User: A lone tryptophan sits on a strand of my target, a bacterial UPF0033 domain-containing protein, beside a helical surface. What makes an antibody Fv suit this site?

Target: MNTVLDKDVLEESERKFRAQEVDKELNLKGKVCPYTFIESMLALEDMEIGDVLRVIVDYPPAVCDVPKSLKNEGYEILDVRPVNETDWAILVKNTEFK

Starting Fv: VH: EVKLHQSGAELVNPGASVKISCKAPGYTDEVNLYEWVKQRPGHGLEWIGEIAEALNYINYNEKFKDKATFTADTSSNTAYMQLSSLTSDDSAVYYCAKDIFDYWGQGTTVTVSS VL: DIELTQSPSSMYASLGERVTITCKASQDIEYSLNWFQQKPGKSPKTLIYHAKFLQDGVPSRFSGSGSGQDYSLIISSLEFEDMGIYYCLQNSKRPSTFGGGTKLELK

Computed backbone of the complex, before any changes:
Amino acid sequence: MNTVLDKDVLEESERKFRAQEVDKELNLKGKVCPYTFIESMLALEDMEIGDVLRVIVDYPPAVCDVPKSLKNEGYEILDVRPVNETDWAILVKNTEFK
Amino acid sequence: EVKLHQSGAELVNPGASVKISCKAPGYTDEVNLYEWVKQRPGHGLEWIGEIAEALNYINYNEKFKDKATFTADTSSNTAYMQLSSLTSDDSAVYYCAKDIFDYWGQGTTVTVSS
Amino acid sequence: DIELTQSPSSMYASLGERVTITCKASQDIEYSLNWFQQKPGKSPKTLIYHAKFLQDGVPSRFSGSGSGQDYSLIISSLEFEDMGIYYCLQNSKRPSTFGGGTKLELK
């Protein structure tokens, strides 16, 4: 996966990524759908309501599948951004209740 | 509920090309993955491929690699599929879908005159 | 390419019956399977994603099960509006492939 964003835009996104405050980070590089979604849900189930999970993916379909699938399951997506030319970060608030 | 809107039906001559649009109205700026699907009577559903322009990602089904060309305009939330060198076998309903089939367009009927 | 074989290709069922439609993949697809419903003259509608998860807005009488190569769509109590053609799709490996469809008709 090669992000088409300008180098300046990518550097700004990386700065915003590093400034994010998260309660847990989940590295799913090398994983594909549906495991990128399933492992994210498992991590959220072990977290407190209101906690923020950051998920790192490098599989292009997962950049869209993970936010879509988590939204369908009741979680709030706070941000989706590139962190370098190949990796994307998905920021999720644990808002699901029952 | 978000729905995809596709361009209207096409009646074309053999050897021509058509370009089908697929617009996601009312959606915010985020990464979009568009899927394209062909349906003919008696042939079920066939996956043509997918595109996410923001990810510099296109994946064609090899069967359609010389037939279909995907583009997208992220500023207008619109994906396009061009079908070239049309024959009667290309007469079908073509669907777009978004984000691994989260929701579907209404379909575009292409009829290639015999 | 991964082949998906749906069974049965068509069936008749009565209102209130439990309906099971199966999809068998030619290799392990690791839960990467979607189910769609298509009514006459309409576009497909997603029912189940990732083998077991219900799409938002789909009635709870629909469910998915399975693993490996063998997956099922279950309608716990058939309703009149459930008539149509059902398709599975694997998204484990590109190209994604659809099953041949199962036509569900009222008995």

Model: The structures and binding changes discussed here are all computed, not measured in a lab. Numbering runs sequentially along each chain, without an antibody scheme. At the start, the heavy chain covers that tryptophan, target Trp88, and the helix running through Pro60 to Lys68, while the light chain lies around target Phe37.

User: Heavy-chain Leu55, in CDR-H2, rests against target Pro60, Val63 and Trp88. What does L55F do?

Model: It is predicted to weaken binding greatly. Phenylalanine meets the same residues, but CDR-H3 loses contacts with target Pro61 and Lys68. The rigid ring may be too bulky to fit without shifting the antibody.

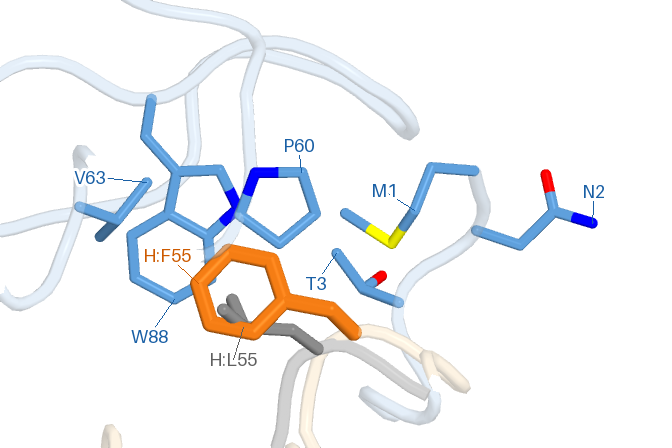
Heavy-chain L55F near target Pro60, Val63 and Trp88, with the old side chain gray, the new one orange and target residues blue. Each close-up shows one of several predicted models, with close polar atoms joined by dashes; the text follows the consensus of the predictions, so the two can differ.

User: Nearby, heavy-chain Tyr57 lies against target Pro60 and Pro61. What about Y57T?

Model: That is a large predicted loss, and the complex can no longer be modelled reliably. Aromatic rings stack well on prolines, and threonine probably cannot replace that broad face.

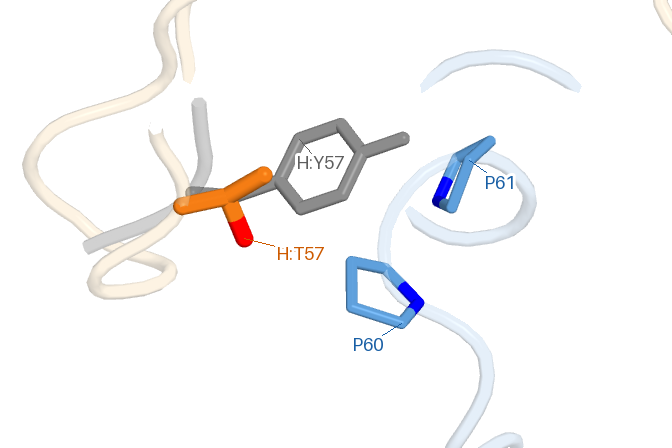
Heavy-chain Y57T beside target Pro60 and Pro61.

User: Heavy-chain Leu33, in CDR-H1, touches target Pro61 and Cys64. How does L33R fare?

Model: It is predicted to be very damaging. No dependable arrangement emerges, so the new contacts are unknown, but a long, charged side chain likely suits this nonpolar spot poorly.

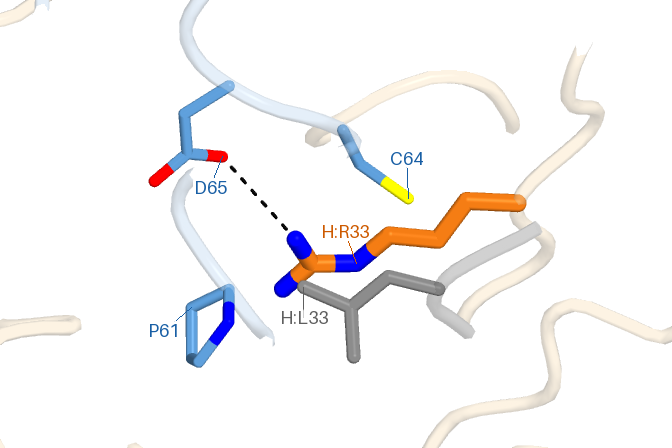
Heavy-chain L33R with target Pro61, Cys64 and Asp65.

User: Back at heavy-chain Leu55, on target Pro60, Val63 and Trp88, what happens with L55M?

Model: It is predicted to be tolerated, with no clear gain, so the starting design remains the baseline. Methionine keeps those contacts, and its flexible chain presumably adapts where phenylalanine cannot.

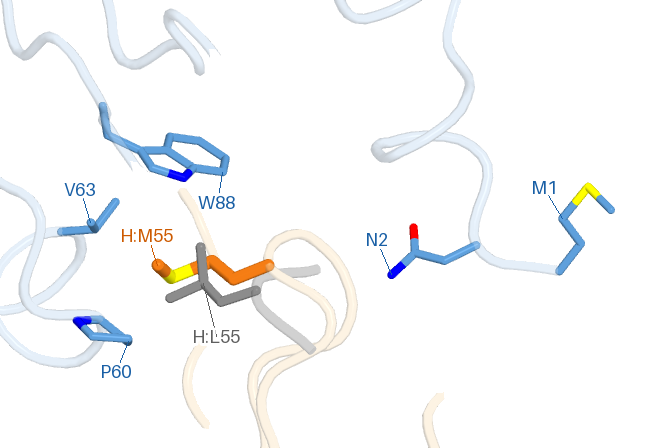
Heavy-chain L55M among target Pro60, Val63 and Trp88.

User: Light-chain Tyr31, in CDR-L1, only grazes target Pro34 and Tyr35. What does Y31D do?

Model: Predicted binding is essentially unchanged, and the change is not kept. Aspartate still skims target Pro34, and the ring seems to contribute little here.

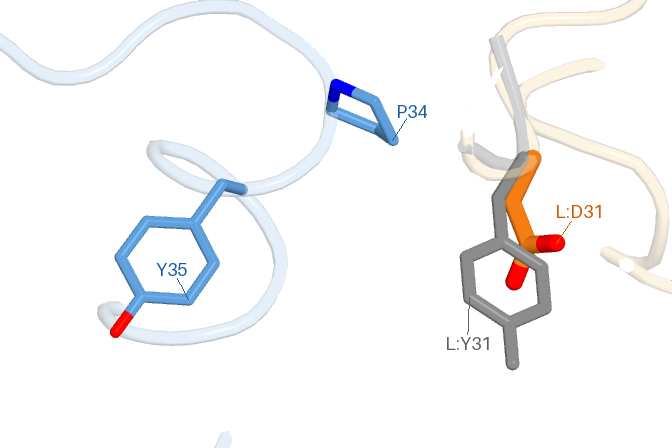
Light-chain Y31D near target Pro34 and Tyr35.

User: Light-chain Phe53, in CDR-L2, sits against target Phe37 and Met41. And F53L?

Model: It is predicted to diminish binding. Leucine touches target Phe37 and Glu73 but misses Met41, while light-chain Tyr49 loses its contact with target Phe37 and its hydrogen bond to Glu73. The ring probably holds this aromatic cluster together.

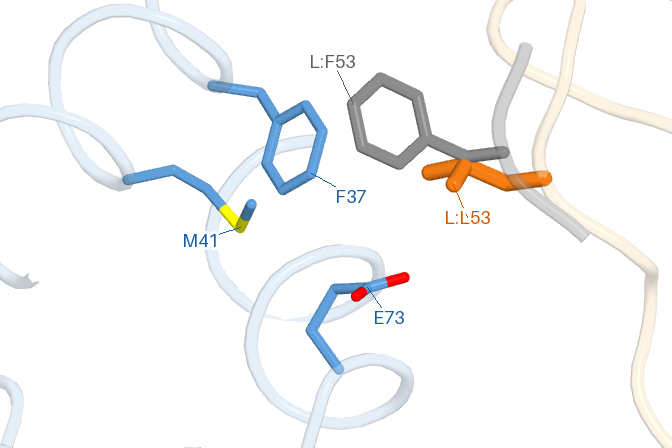
Light-chain F53L with target Phe37, Met41 and Glu73.

User: Light-chain His50, in the same loop, contacts target Pro34 and Phe37 and hydrogen-bonds to Asp65 and Ser69. What about H50S?

Model: It is predicted to be neutral, so histidine stays. Serine still meets target Pro34 and Phe37 but makes neither hydrogen bond. Those bonds may do little more than repay the cost of displacing water.

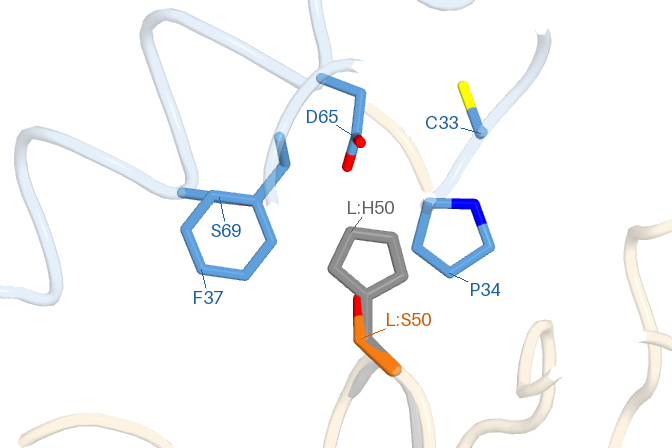
Light-chain H50S amid target Pro34, Phe37, Asp65 and Ser69.

User: Heavy-chain Ala54, in CDR-H2, just reaches target Val4 and Trp88. How does A54I fare?

Model: It is predicted to strengthen binding, and it joins the baseline. Isoleucine settles against target Trp88, probably covering nonpolar surface that alanine's methyl group leaves exposed.

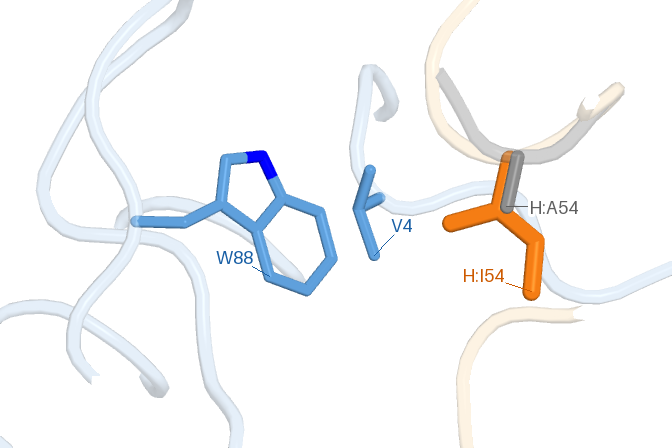
Heavy-chain A54I beside target Val4 and Trp88.

User: Light-chain Ser92, in CDR-L3, has no lasting contact with the target. What does S92G do?

Model: It is predicted to be tolerated without benefit, and is not carried forward. Glycine also stays clear of the target, which likely explains the indifference.

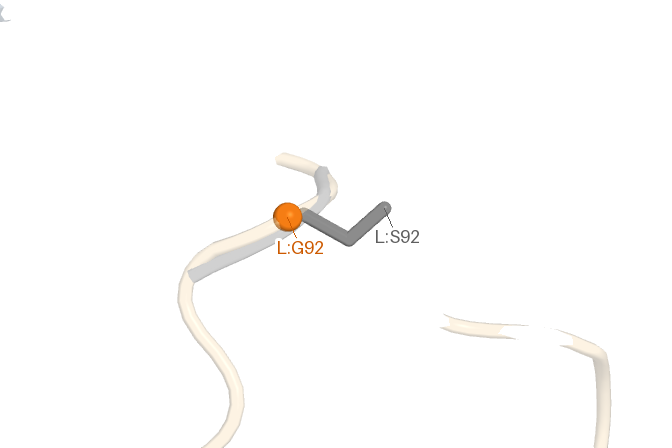
Light-chain S92G, with no target residue near enough to show.

User: Heavy-chain Asp102, in CDR-H3, lies against target Lys68. What happens with D102Q?

Model: The result is a predicted loss. Glutamine still touches the lysine but presumably misses the attraction of opposite charges. Heavy-chain Val31 also parts from target Cys64, and heavy-chain Ile54 from target Trp88.

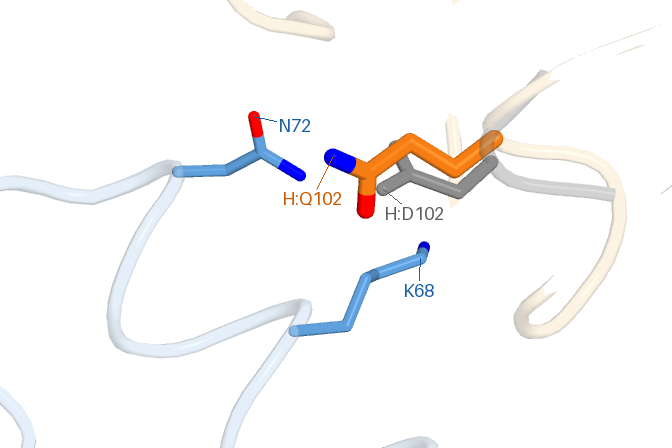
Heavy-chain D102Q near target Lys68 and Asn72.

User: Heavy-chain Asp99, also in CDR-H3, contacts target Cys64 and Lys68. What about D99I?

Model: It is predicted to weaken binding sharply, leaving no trustworthy placement of the antibody. Removing a negative charge near the lysine may be responsible, or the branched side chain may distort the loop.

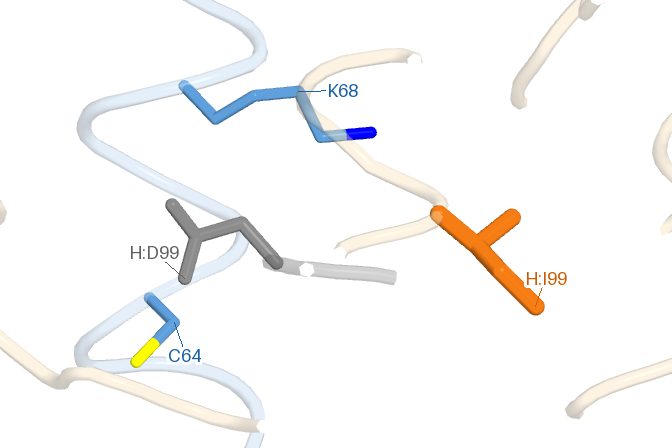
Heavy-chain D99I overlaid on the earlier design's pose, with target Cys64 and Lys68.

User: Heavy-chain Asn32 brushes target Cys64, heavy-chain Ile100 meets target Asp65, and heavy-chain Asp102 meets target Lys68. How does N32T/I100V/D102F fare?

Model: This variant is predicted to be highly damaging. Threonine and valine keep the old contacts, and phenylalanine spreads across target Lys68, Ser69 and Asn72. Losing the acid would fit the D102Q result, but the blame cannot be assigned to one change.

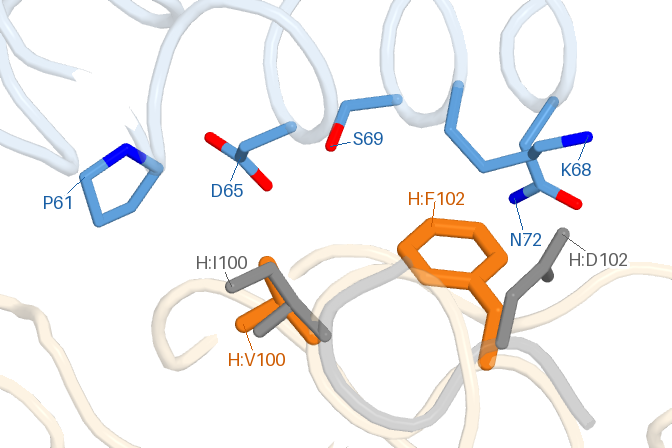
Heavy-chain I100V/D102F with target Asp65, Lys68, Ser69 and Asn72.

User: In the baseline carrying heavy-chain A54I, light-chain Phe53 touches target Phe37, Met41 and Glu73. What does F53L do here?

Model: It is again predicted to weaken binding. Leucine gives up target Met41, and light-chain Tyr49 comes away from target Phe37, suggesting the same local cause in both backgrounds.

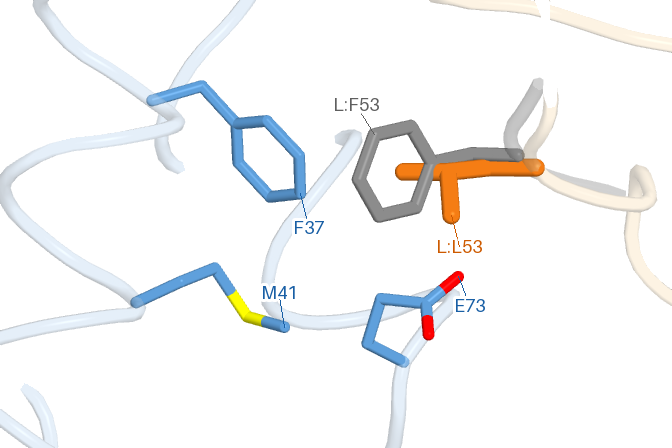
Light-chain F53L beside target Phe37, Met41 and Glu73.

User: And light-chain F53V, starting from those same contacts?

Model: That is a large predicted loss. Valine reaches neither target Phe37 nor Met41, and merely skims Asn72 and Glu73. The trend from phenylalanine through leucine to valine suggests that reach and nonpolar area matter here.

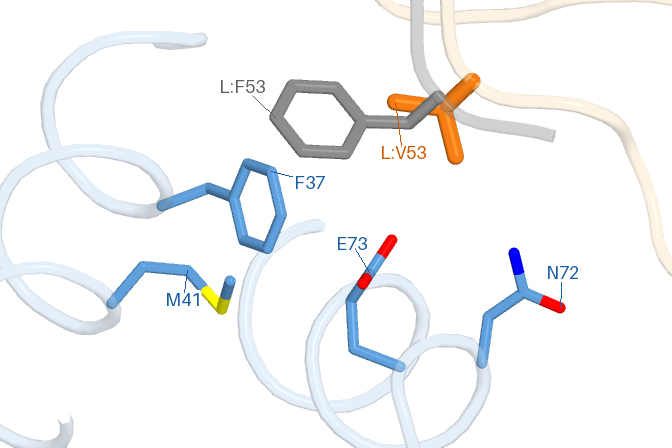
Light-chain F53V with target Phe37, Met41, Asn72 and Glu73.

User: Heavy-chain Ile54 leans on target Trp88. What happens with I54S?

Model: It is predicted to diminish binding severely. Serine makes no stable contact, and heavy-chain Val31 also loses target Trp88. New salt bridges to target Lys68 and Lys71 do not compensate. Together with A54I, this points to a preference for nonpolar bulk.

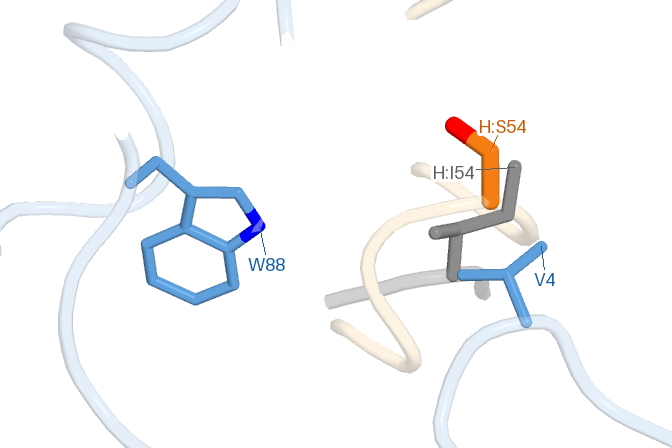
Heavy-chain I54S near target Val4 and Trp88.

User: Heavy-chain Ile100 touches target Asp65, light-chain Tyr31 grazes target Pro34 and Tyr35, and light-chain Asn91 has no regular target partner. What about heavy-chain I100M with light-chain Y31G/N91Q?

Model: The combination is predicted to be advantageous and becomes the baseline. Methionine stays on target Asp65, glycine skims Pro34, and glutamine remains off the target. Elsewhere, heavy-chain Asp102 gains a salt bridge to target Lys68 and light-chain Phe53 reaches target Ile38, although heavy-chain Val31 and Ile54 lose target Cys64 and Trp88, respectively. The interface may be settling differently, but no single change can be credited.

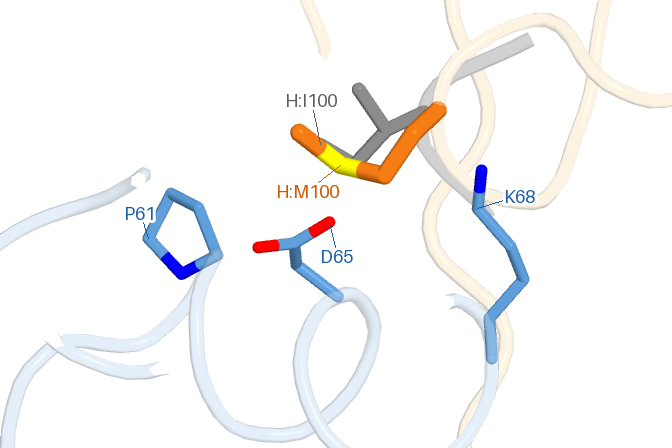
Heavy-chain I100M with target Pro61, Asp65 and Lys68.

User: Light-chain Ser32, in CDR-L1, lightly contacts target Cys33 and Pro34. How does S32V fare?

Model: It is predicted to weaken binding, so serine stays. Valine sits more closely against both residues, but light-chain Phe53 loses target Ile38 and Met41, and heavy-chain Asn56 loses a hydrogen bond to target Asn2. Added bulk may nudge the antibody away from more useful contacts.

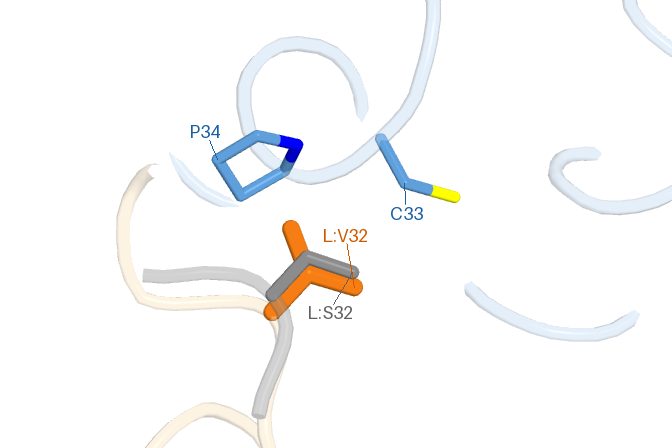
Light-chain S32V beside target Cys33 and Pro34.

User: Heavy-chain Asn56, in CDR-H2, hydrogen-bonds to the backbone of target Asn2 and rests on Val4. What does N56G do?

Model: It is predicted to boost binding and is kept. Glycine hardly contacts either residue, but heavy-chain Leu55 now forms a backbone-to-backbone hydrogen bond with target Asn2, and heavy-chain Val31 regains target Cys64. Glycine's conformational freedom probably lets the loop lie along the target's N-terminal segment.

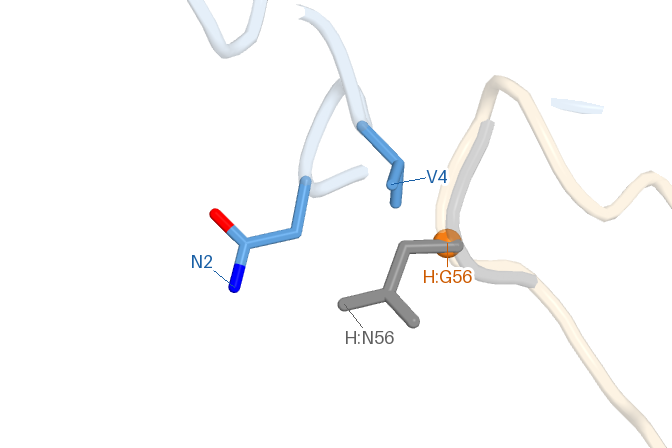
Heavy-chain N56G near target Asn2 and Val4.

User: Which design comes out best overall?

Model: The one carrying heavy-chain A54I/N56G/I100M and light-chain Y31G/N91Q. It shows a large predicted gain over the start, with a confidently modelled interface.

Final Fv: VH: EVKLHQSGAELVNPGASVKISCKAPGYTDEVNLYEWVKQRPGHGLEWIGEIAEILGYINYNEKFKDKATFTADTSSNTAYMQLSSLTSDDSAVYYCAKDMFDYWGQGTTVTVSS VL: DIELTQSPSSMYASLGERVTITCKASQDIEGSLNWFQQKPGKSPKTLIYHAKFLQDGVPSRFSGSGSGQDYSLIISSLEFEDMGIYYCLQQSKRPSTFGGGTKLELK

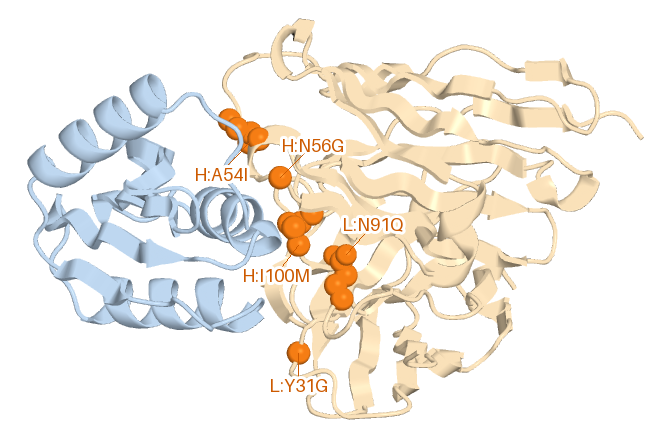
The whole final complex, with the target pale blue, the antibody pale orange and side chains that differ from the start as orange spheres.

User: So what does this target want from a binder?

Model: Around target Trp88 and the Pro60 to Cys64 stretch, the predictions favor nonpolar side chains of the appropriate shape: heavy-chain Val31 and Leu33, leucine or methionine at heavy-chain 55, and the ring of heavy-chain Tyr57 over the prolines. They also favor heavy-chain Ile54, which ends up against target Leu5, and heavy-chain Gly56, in a loop whose backbone pairs with target Asn2 and Val4.

Near target Lys68, they favor keeping the acidic heavy-chain Asp99 and Asp102. Over target Phe37, Ile38 and Met41, they favor the large ring of light-chain Phe53, with light-chain Tyr49 alongside. Light-chain positions 31, 50 and 92 appear more forgiving.

The predictions argue against shrinking heavy-chain Tyr57 or light-chain Phe53, putting polar or charged groups at heavy-chain 33 or 54, removing the CDR-H3 acids, and adding bulk such as phenylalanine at heavy-chain 55 or valine at light-chain 32. Closer local contact is not enough for a predicted gain if it disturbs the rest of the interface.